The target was the propanediol utilization protein from Rhodobacterales.

Target sequence: MTHVTVCGHFGEWIQGRLGPSGPVALITLACSAMRVTAPSEDALPFTADQLKRFAADLELDSVTGATRNFALGIGAGGSTATLVAAARAAGYDGTPERLAKSCIAIEGATDPLMFDAPDQHLWASRSGKVIRPMPAPPRAAILGGLWGAPQSTDARDDAFDDVTDLAEAWADATTARDLPRVAALASESARRCTARRGPPDPMADLAHDLGALGMVRAHTGSARGLIFAPGTIPPHGPAALQEAGLKTVLSFETGRA

Starting minibinder sequence: MSKEEKVEELLKFMEENGFSYGVLPPSEEERKATNLIEFYENGVISDEEFDKRFEKIKEKRKR

The predicted pose of the binder on its target:
């Protein structure tokens, strides 16, 4: 057995639909603070039949258990990271693309967490395809927390705004290593999501008050974050989030220099 | 009671009793509650097993 760690995410830099009838697509905000480890004695949250089909599809005798350091419903990729960790601990050594399709057979839609650099793909979560590669986002510090009750991802959810314009601009902004522009694109994606599906949250006001470059959110889950240049999170930032009602306030770095 | 309504009842119980959903790492009590939701929503356990485990969580909290 091989010990593995698979990282989750803390929402998405961008998430939406590519055109009025196009696919749901995303660019993941990678988060090493959200971890799944395998093998573990902890049972996986899938039926025996699902796990048998998953293992058989990946040419494995069985998959292992896995444990995570975060709960469901926060928008951190727990379901996908669990399946990836369980497969890899059991000896899966094939392509990430094959693994993604097997995850979709269980989940309906999957995160790109089977890739080494999940934040370098414009990802079609419901088909398990890289629509196009993207440059890594520039280094950023994220000040985040959880807003509201945890909620499960629904693969049938169609409440997505068009983000084709943001995805196209993202390629240029990341090529230029332009963190303020990257943050602005993420903020617009988050704003569209909140306007379409709610719930209302204090993130735009917090971003303004704390001088953040922008904001991010999970689509369905409770993860919310403010984007700062590395080393520039104000000392009062964590307390400000707590006072506004966010729980599990944390900070982490993401992206590449 | 629908599956969604049973899950909402557990979520309400967690909120009313100060469970922190999303804590890193979760406490054993929080872990049991969140696992119960996940297993139930994914069809791993029956309505009866959900009710049984939810009652155990309630009993432990009342102590």
């Amino acid at each position: 057995m091989t010990h593995v760690t698979v990282c989750g995410h803390f929402g998405e830099w961008i998430q939406g639909r590519l055109g009025p009838s196009g696919p749901v697509a995303l660019i993941t905000l990678a988060c090493s603070a959200m971890r799944v480890t395998a093998p573990s004695e902890d049972a996986l949250p899938f039926t025996a039949d699902q796990l048998k089909r998953f293992a058989a599809d990946l040419e494995l005798d069985s998959v292992t258990g896995a444990t995570r350091n975060f709960a469901l419903g926060i928008g951190a990729g727990g379901s996908t990271a669990t399946l990836v960790a369980a497969a890899r601990a059991a000896g899966y050594d094939g392509t990430p693309e094959r693994l993604a399709k097997s995850c979709i057979a269980i989940e309906g839609a999957t995160d790109p967490l089977m890739f080494d650099a999940p934040d370098q793909h414009l990802w079609a979560s419901r088909s398990g395809k890289v629509i196009r590669p993207m440059p890594a986002p520039p280094r950023a510090a994220i000040l985040g927390g959880l807003w509201g009750a945890p909620q499960s991802t629904d693969a049938r959810d169609d409440a997505f705004d068009d983000v084709t314009d943001l995805a196209e601009a993202w390629a240029d902004a990341t090529t230029a290593r332009d963190l303020p522009r990257v943050a602005a694109l993420a903020s617009e994606s988050a704003r569209r999501c909140t306007a379409r599906r709610g719930p209302p949250d204090p993130m735009a006001d917090l971003a303004h008050d704390l001088g953040a470059l922008g904001m991010v959110r999970a689509h369905t889950g409770s993860a919310r974050g403010l984007i700062f240049a590395p080393g520039t999170i104000p000392p009062h930032g964590p307390a400000a989030l707590q006072e506004a009602g966010l729980k599990t306030v944390l900070s982490f770095e993401t992206g590449r220099a | 009671m629908s599956k969604e309504e049973k899950v909402e009842e557990l979520l309400k119980f967690m909120e009313e009793n100060g469970f922190s959903y999303g804590v890193l790492p979760p406490s054993e009590e929080e872990r049991k509650a969140t696992n119960l939701i996940e297993f139930y929503e994914n069809g791993v356990i029956s309505d009866e097993e959900f009710d049984k485990r939810f009652e155990k969580i309630k009993e432990k909290r009342k102590r």

The structures and binding changes described here were all computed, not measured.

## Round 1: positions 20, 23, 24, 27

The binder received S to E at position 20, V to S at 23, L to M at 24 and S to T at 27. The prediction was that, if tested, this variant should come out far ahead of the starting design.

All four lay in one binder loop. The longer E20 reached the target's K247 and hydrogen-bonded to T248. M24 kept target M34 and F70 and exchanged N69 for T248, perhaps because flexible methionine fitted better than branched leucine. S23 only grazed the target, and T27 had no lasting contact. Positions 20 and 24 were the likeliest contributors, though neither was isolated. All four substitutions passed into the incumbent, the best design so far.

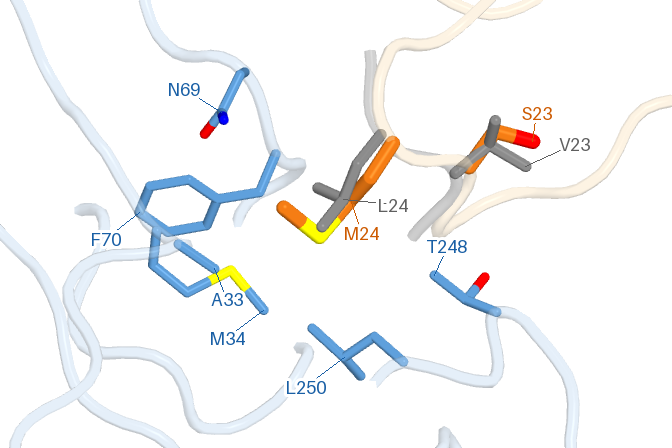
L to M at position 24 and V to S at 23 near target M34, F70 and T248, with old side chains gray, new ones orange and target residues blue. Only one of the repeated predictions is pictured each time, with dashes for its possible hydrogen bonds; the text goes by what most predictions agree on, which may be fewer bonds.

## Round 2: positions 39, 41

The binder's second helix received F to V at position 39 and E to Q at 41. Against the incumbent, the variant lost heavily on predicted affinity.

F39 had rested against target A43, L44 and P45, which the smaller valine scarcely reached. Q41 lost a marginal contact with target S152. Reduced hydrophobic packing was a plausible cost, but the two effects could not be separated. Neither substitution was kept.

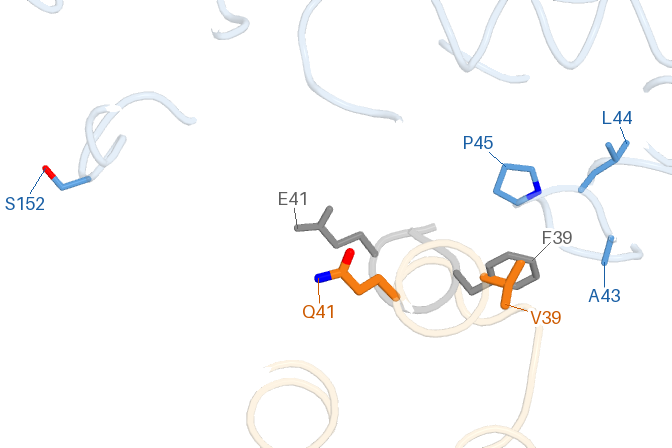
F to V at position 39 and E to Q at 41, with target A43, L44, P45 and S152.

## Round 3: positions 25, 39

Placed in the incumbent, P to L at position 25 and F to V at 39 shifted modelled binding favorably.

P25 had only brushed target N69. L25 formed a backbone-to-backbone hydrogen bond with it and packed against target M34. Nearby, binder S23 gained a backbone bond with target A71, and binder M24 reached target F10 and I74. Proline lacks a backbone NH, so replacing it probably let the loop pair more closely with the target. Since V39 again gave up packing, L25 seemed the likelier source of the gain. Both were carried forward.

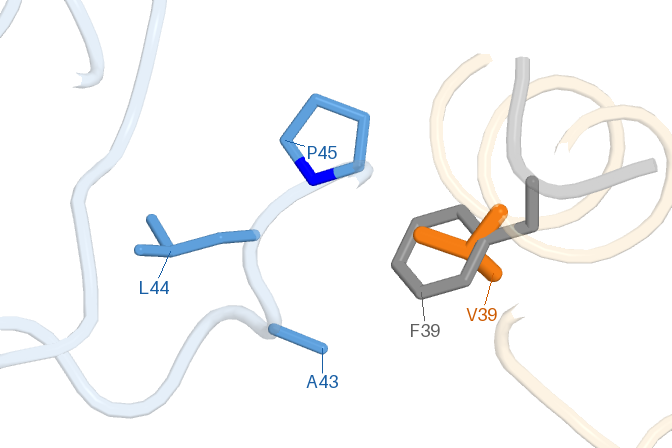
F to V at position 39, with target A43, L44 and P45.

## Round 4: positions 22, 23, 42, 43

The substitutions were G to V at position 22, S to L at 23, N to Y at 42 and G to L at 43. The variant's predicted grip was far looser than the incumbent's.

Binder G22 had lain close to target A71, I74, L146 and P150, while binder S23 and N42 had hydrogen-bonded to the target's backbone. The variant could not be placed reliably, so crowding by the larger side chains remained a conjecture. The incumbent stayed.

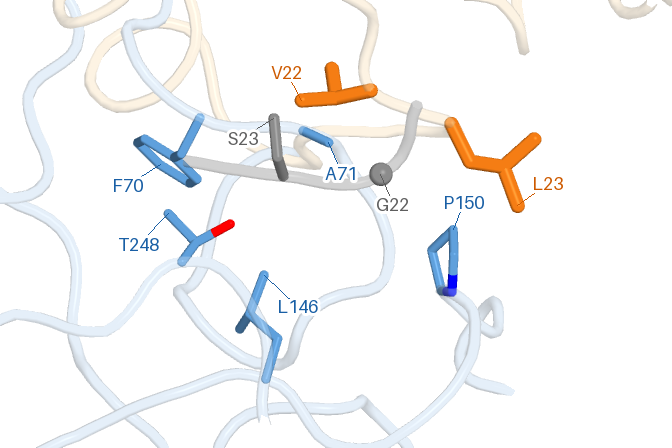
S to L at position 23 and G to V at 22, overlaid on the earlier pose near target A71, L146 and P150.

## Round 5: positions 20, 26, 31, 39

This round combined E to M at position 20, P to H at 26, R to Y at 31 and V to I at 39. In a test, the variant would be expected to finish behind the incumbent.

Binder E20 and R31 had formed salt bridges with target K247 and D42, respectively. M20 and Y31 still touched those partners but offered no complementary charge. H26 lost proline's contact with target N69. These losses plausibly outweighed the new packing of I39 on target P45, and nothing was kept.

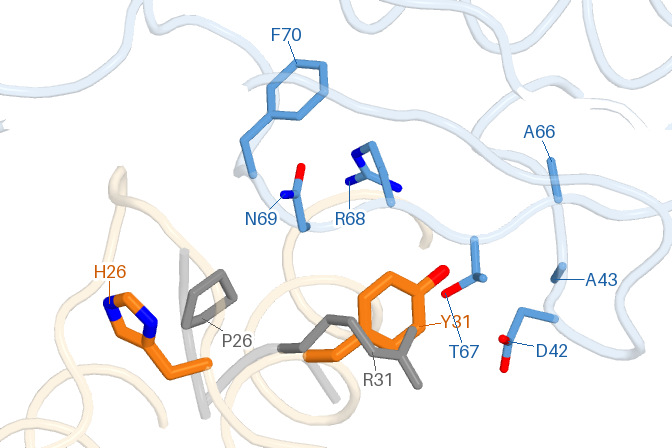
R to Y at position 31 and P to H at 26, with target D42, T67, R68 and N69.

## Round 6: positions 22, 23, 38, 42

The binder received G to M at position 22, S to M at 23, E to M at 38 and N to W at 42. On computed affinity, it lost to the incumbent by a wide margin.

Binder E38 had made a salt bridge with target R68 and a hydrogen bond to the backbone of target L72. Methionine could not replace the carboxylate's chemistry, but with four changes and no dependable bound structure, the cause was unresolved. The incumbent was retained.

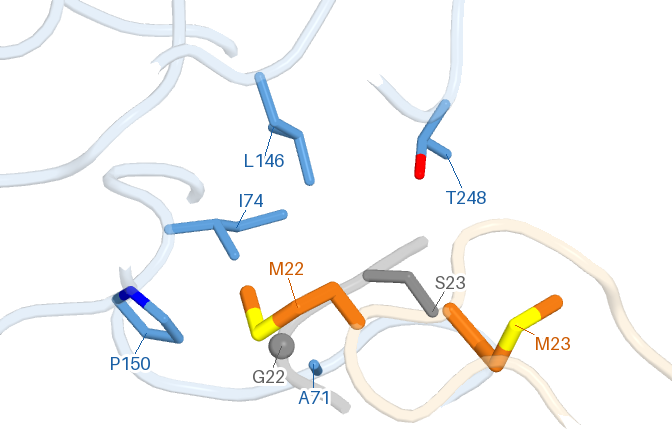
S to M at position 23 and G to M at 22, with target A71, I74, L146 and P150.

## Round 7: positions 24, 43

Introducing M to S at position 24 and G to N at 43 moved predicted binding sharply in the unfavorable direction.

The incumbent's M24 had nestled in a largely hydrophobic target pocket that included F10, M34, I74, L146 and L250, whereas its G43 had only skimmed target T47. Small, polar serine probably left the pocket unfilled, although no trustworthy placement emerged to confirm this. Both substitutions were discarded.

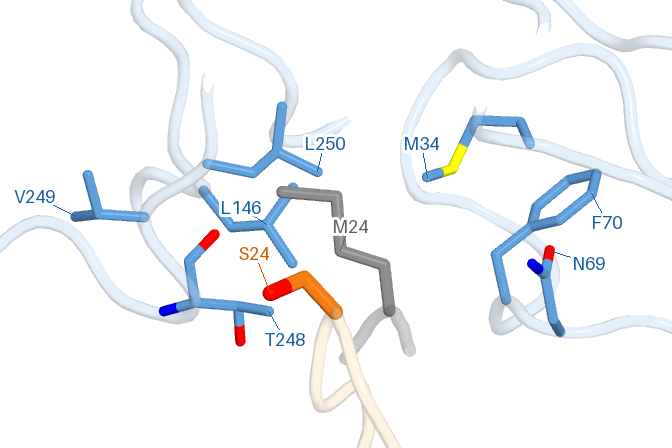
M to S at position 24, overlaid on the earlier pose near target M34, F70, L146 and L250.

## Round 8: positions 22, 26

The binder loop received G to I at position 22 and P to S at 26. Its modelled hold on the target was much looser than before.

Unlike glycine, I22 packed against target I74, L146 and P150, and it made a backbone bond with target A71. However, binder S23 lost its own bond to A71, and binder E20, M24 and S26 lost packing with target K247, F10 and N69, respectively. The loop apparently rearranged, gaining contacts at the expense of more useful ones. The incumbent stood.

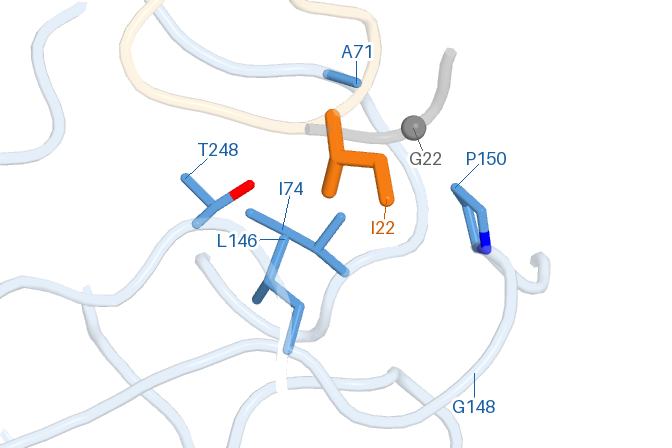
G to I at position 22, with target A71, I74, L146 and P150.

## Round 9: positions 22, 42

Next came G to F at position 22 and N to T at 42. The pair was predicted to fall far behind the incumbent if tested.

The model found no convincing binding arrangement. An aromatic ring may have crowded the loop where glycine had approached target A71 and P150, and threonine may have missed asparagine's hydrogen bond to the backbone of target P45. Neither was carried forward.

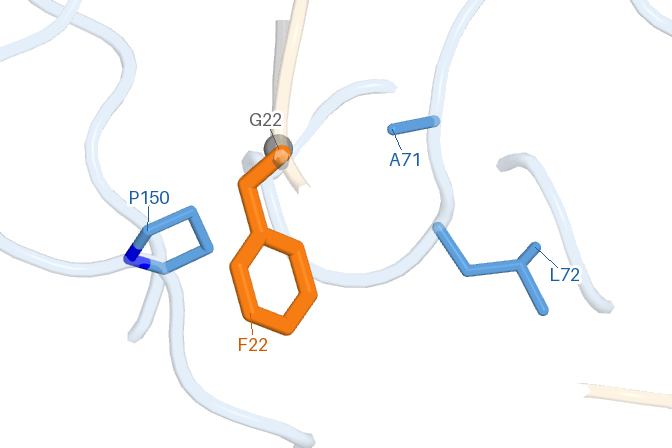
G to F at position 22, with target A71, L72 and P150.

## Round 10: positions 21, 24

The substitutions were Y to D at position 21 and M to N at 24. Compared with the incumbent, the variant lost badly on expected affinity.

Binder Y21 had leaned on target P150, and binder M24 had occupied the hydrophobic pocket. Aspartate and asparagine are costly to remove from water and presumably suited these nonpolar surfaces poorly, though the new contacts could not be established. The incumbent remained.

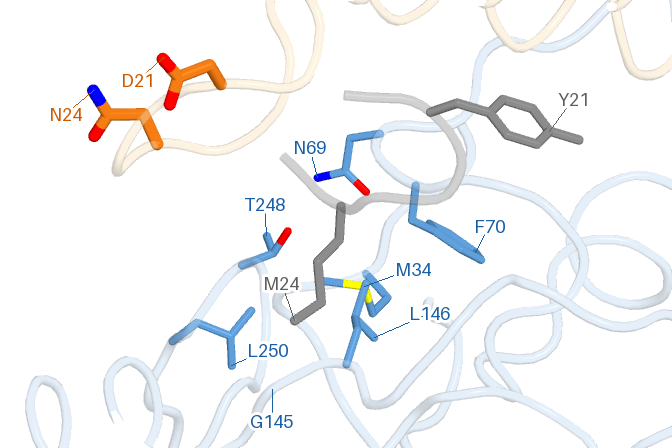
M to N at position 24 and Y to D at 21, overlaid on the earlier pose with target M34, F70, L146 and L250.

## Round 11: positions 39, 44

Together, V to W at position 39 and V to A at 44 shifted the incumbent's computed binding favorably.

Where valine had hardly reached, W39 spread across target D42, A43 and P45 and hydrogen-bonded to the A43 backbone. Tryptophan's broad ring and NH donor seemed well matched to this target loop. Binder A44 kept target P45 but released F46, and binder N42 traded its hydrogen bond to target P45 for packing. The contacts pointed to W39, without isolating it. Both substitutions joined the incumbent.

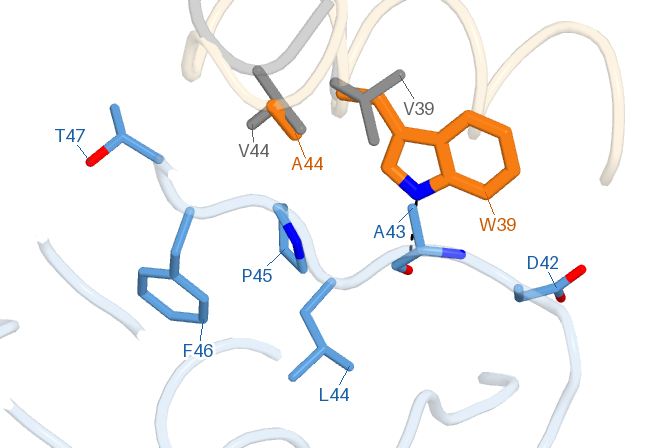
V to W at position 39 and V to A at 44, with target D42, A43, P45 and F46.

## Round 12: positions 20, 24, 26, 44

This variant carried E to S at position 20, M to L at 24, P to F at 26 and A to V at 44. Its predicted grip was much weaker than the incumbent's.

L24 reached only M34 and T248 of the target pocket, suggesting that shape mattered as well as hydrophobicity. S20 lost target K247, and F26 lost target N69. V44 regained target F46, evidently without making up the difference. None was kept.

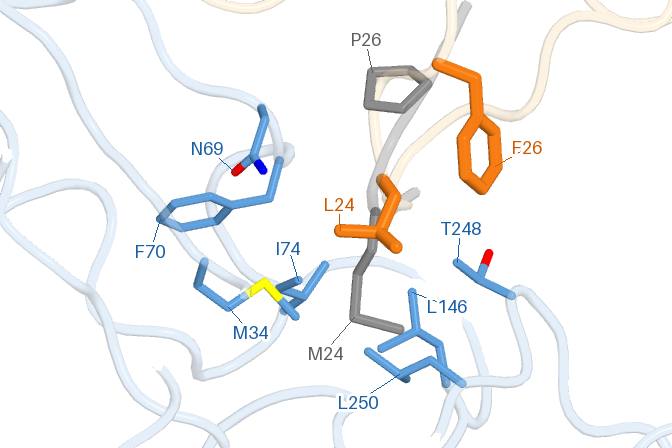
M to L at position 24 and P to F at 26, with target M34, N69, I74 and T248.

## Round 13: positions 21, 39

The binder received Y to V at position 21 and W to M at 39. If tested, it would be expected to trail the incumbent by a long way.

The substitutions removed the binder rings that had covered target P150 and the target loop around A43. Both replacements were hydrophobic, so aromatic surface may have mattered, but the bound geometry was too uncertain to say at which site. The incumbent was unchanged.

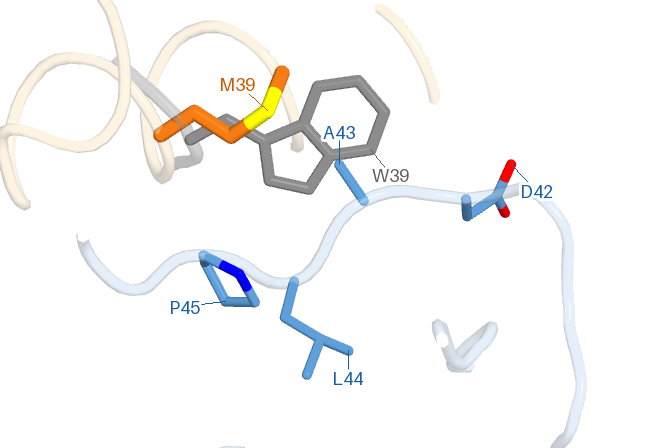
W to M at position 39, with target D42, A43, L44 and P45.

## Round 14: positions 20, 24

The substitutions were E to M at position 20 and M to R at 24. Against the incumbent, the variant lost a great deal of predicted affinity.

No reliable complex emerged. Arginine would have brought a charge into the nonpolar pocket that held binder M24, probably at considerable cost, while M20 removed the negative charge beside target K247. Both were dropped.

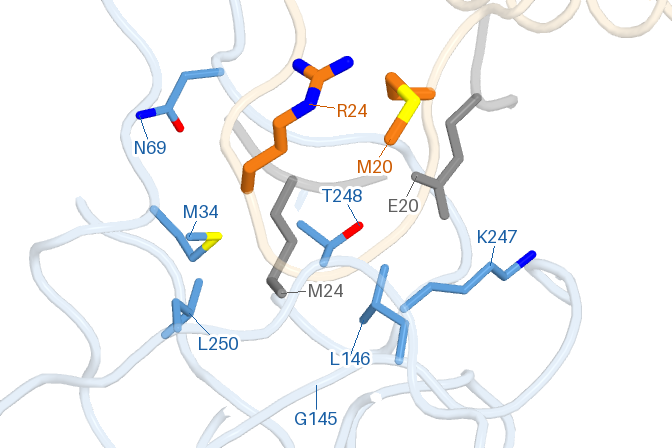
M to R at position 24 and E to M at 20, overlaid on the earlier pose near target M34, L146, K247 and L250.

## Round 15: positions 25, 39, 42, 43

This round combined L to V at position 25, W to V at 39, N to I at 42 and G to H at 43. Placed in the incumbent, they shifted modelled binding strongly for the worse.

Binder L25 had packed against target M34 and N69, while binder W39 and N42 had shared target P45. Shortening L25 and W39 may have weakened both patches at once, though the variant's placement was too doubtful to tell. The incumbent stayed.

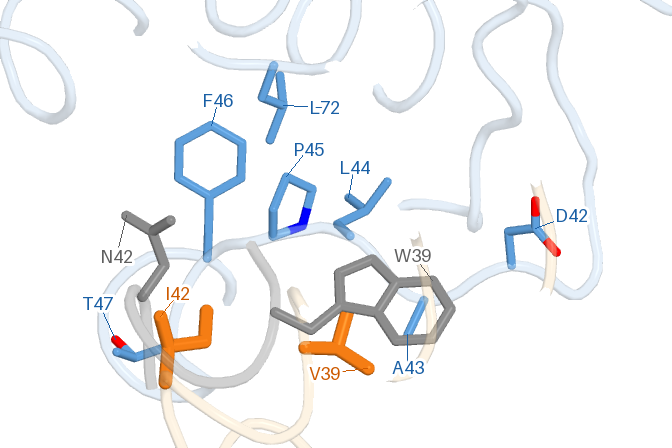
W to V at position 39 and N to I at 42, with target D42, A43, P45 and F46.

## What the target favored

The best design came from round 11 and was predicted to bind far better than the start. It carried forward E20, S23, M24, L25, T27, W39 and A44.

Final sequence: MSKEEKVEELLKFMEENGFEYGSMLPTEEERKATNLIEWYENGAISDEEFDKRFEKIKEKRKR

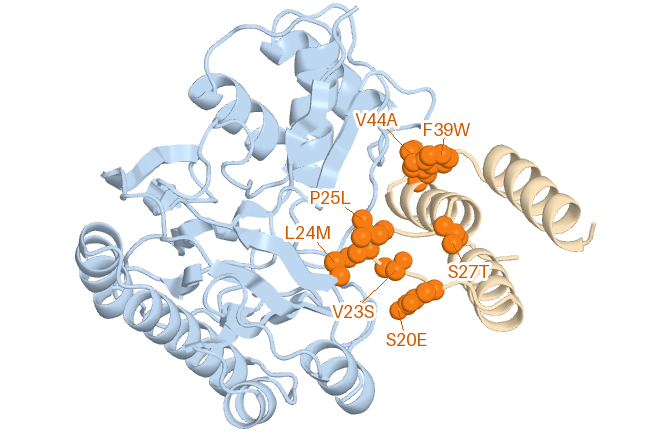
The final complex, with the target pale blue, the binder pale orange and side chains differing from the start as orange spheres.

The predictions favored a binder loop with methionine at position 24 in the target's hydrophobic pocket, flanked by backbone hydrogen bonds from S23 and L25 to target A71 and N69. Around these, they favored acidic E20 beside target K247, aromatic Y21 on target P150, glycine at binder position 22 and P26 against target N69. On the binder's second helix, they favored a large aromatic donor, W39, over target A43 and P45, with charged R31 and E38 paired to target D42 and R68.

The predictions argued against polar or charged residues, and even leucine, at binder position 24, and against bulk at 22, replacing Y21 or P26, or removing the salt bridges. Variants that altered binder N42 or G43 also fared poorly. Because substitutions always came in groups, each of these preferences remained an inference.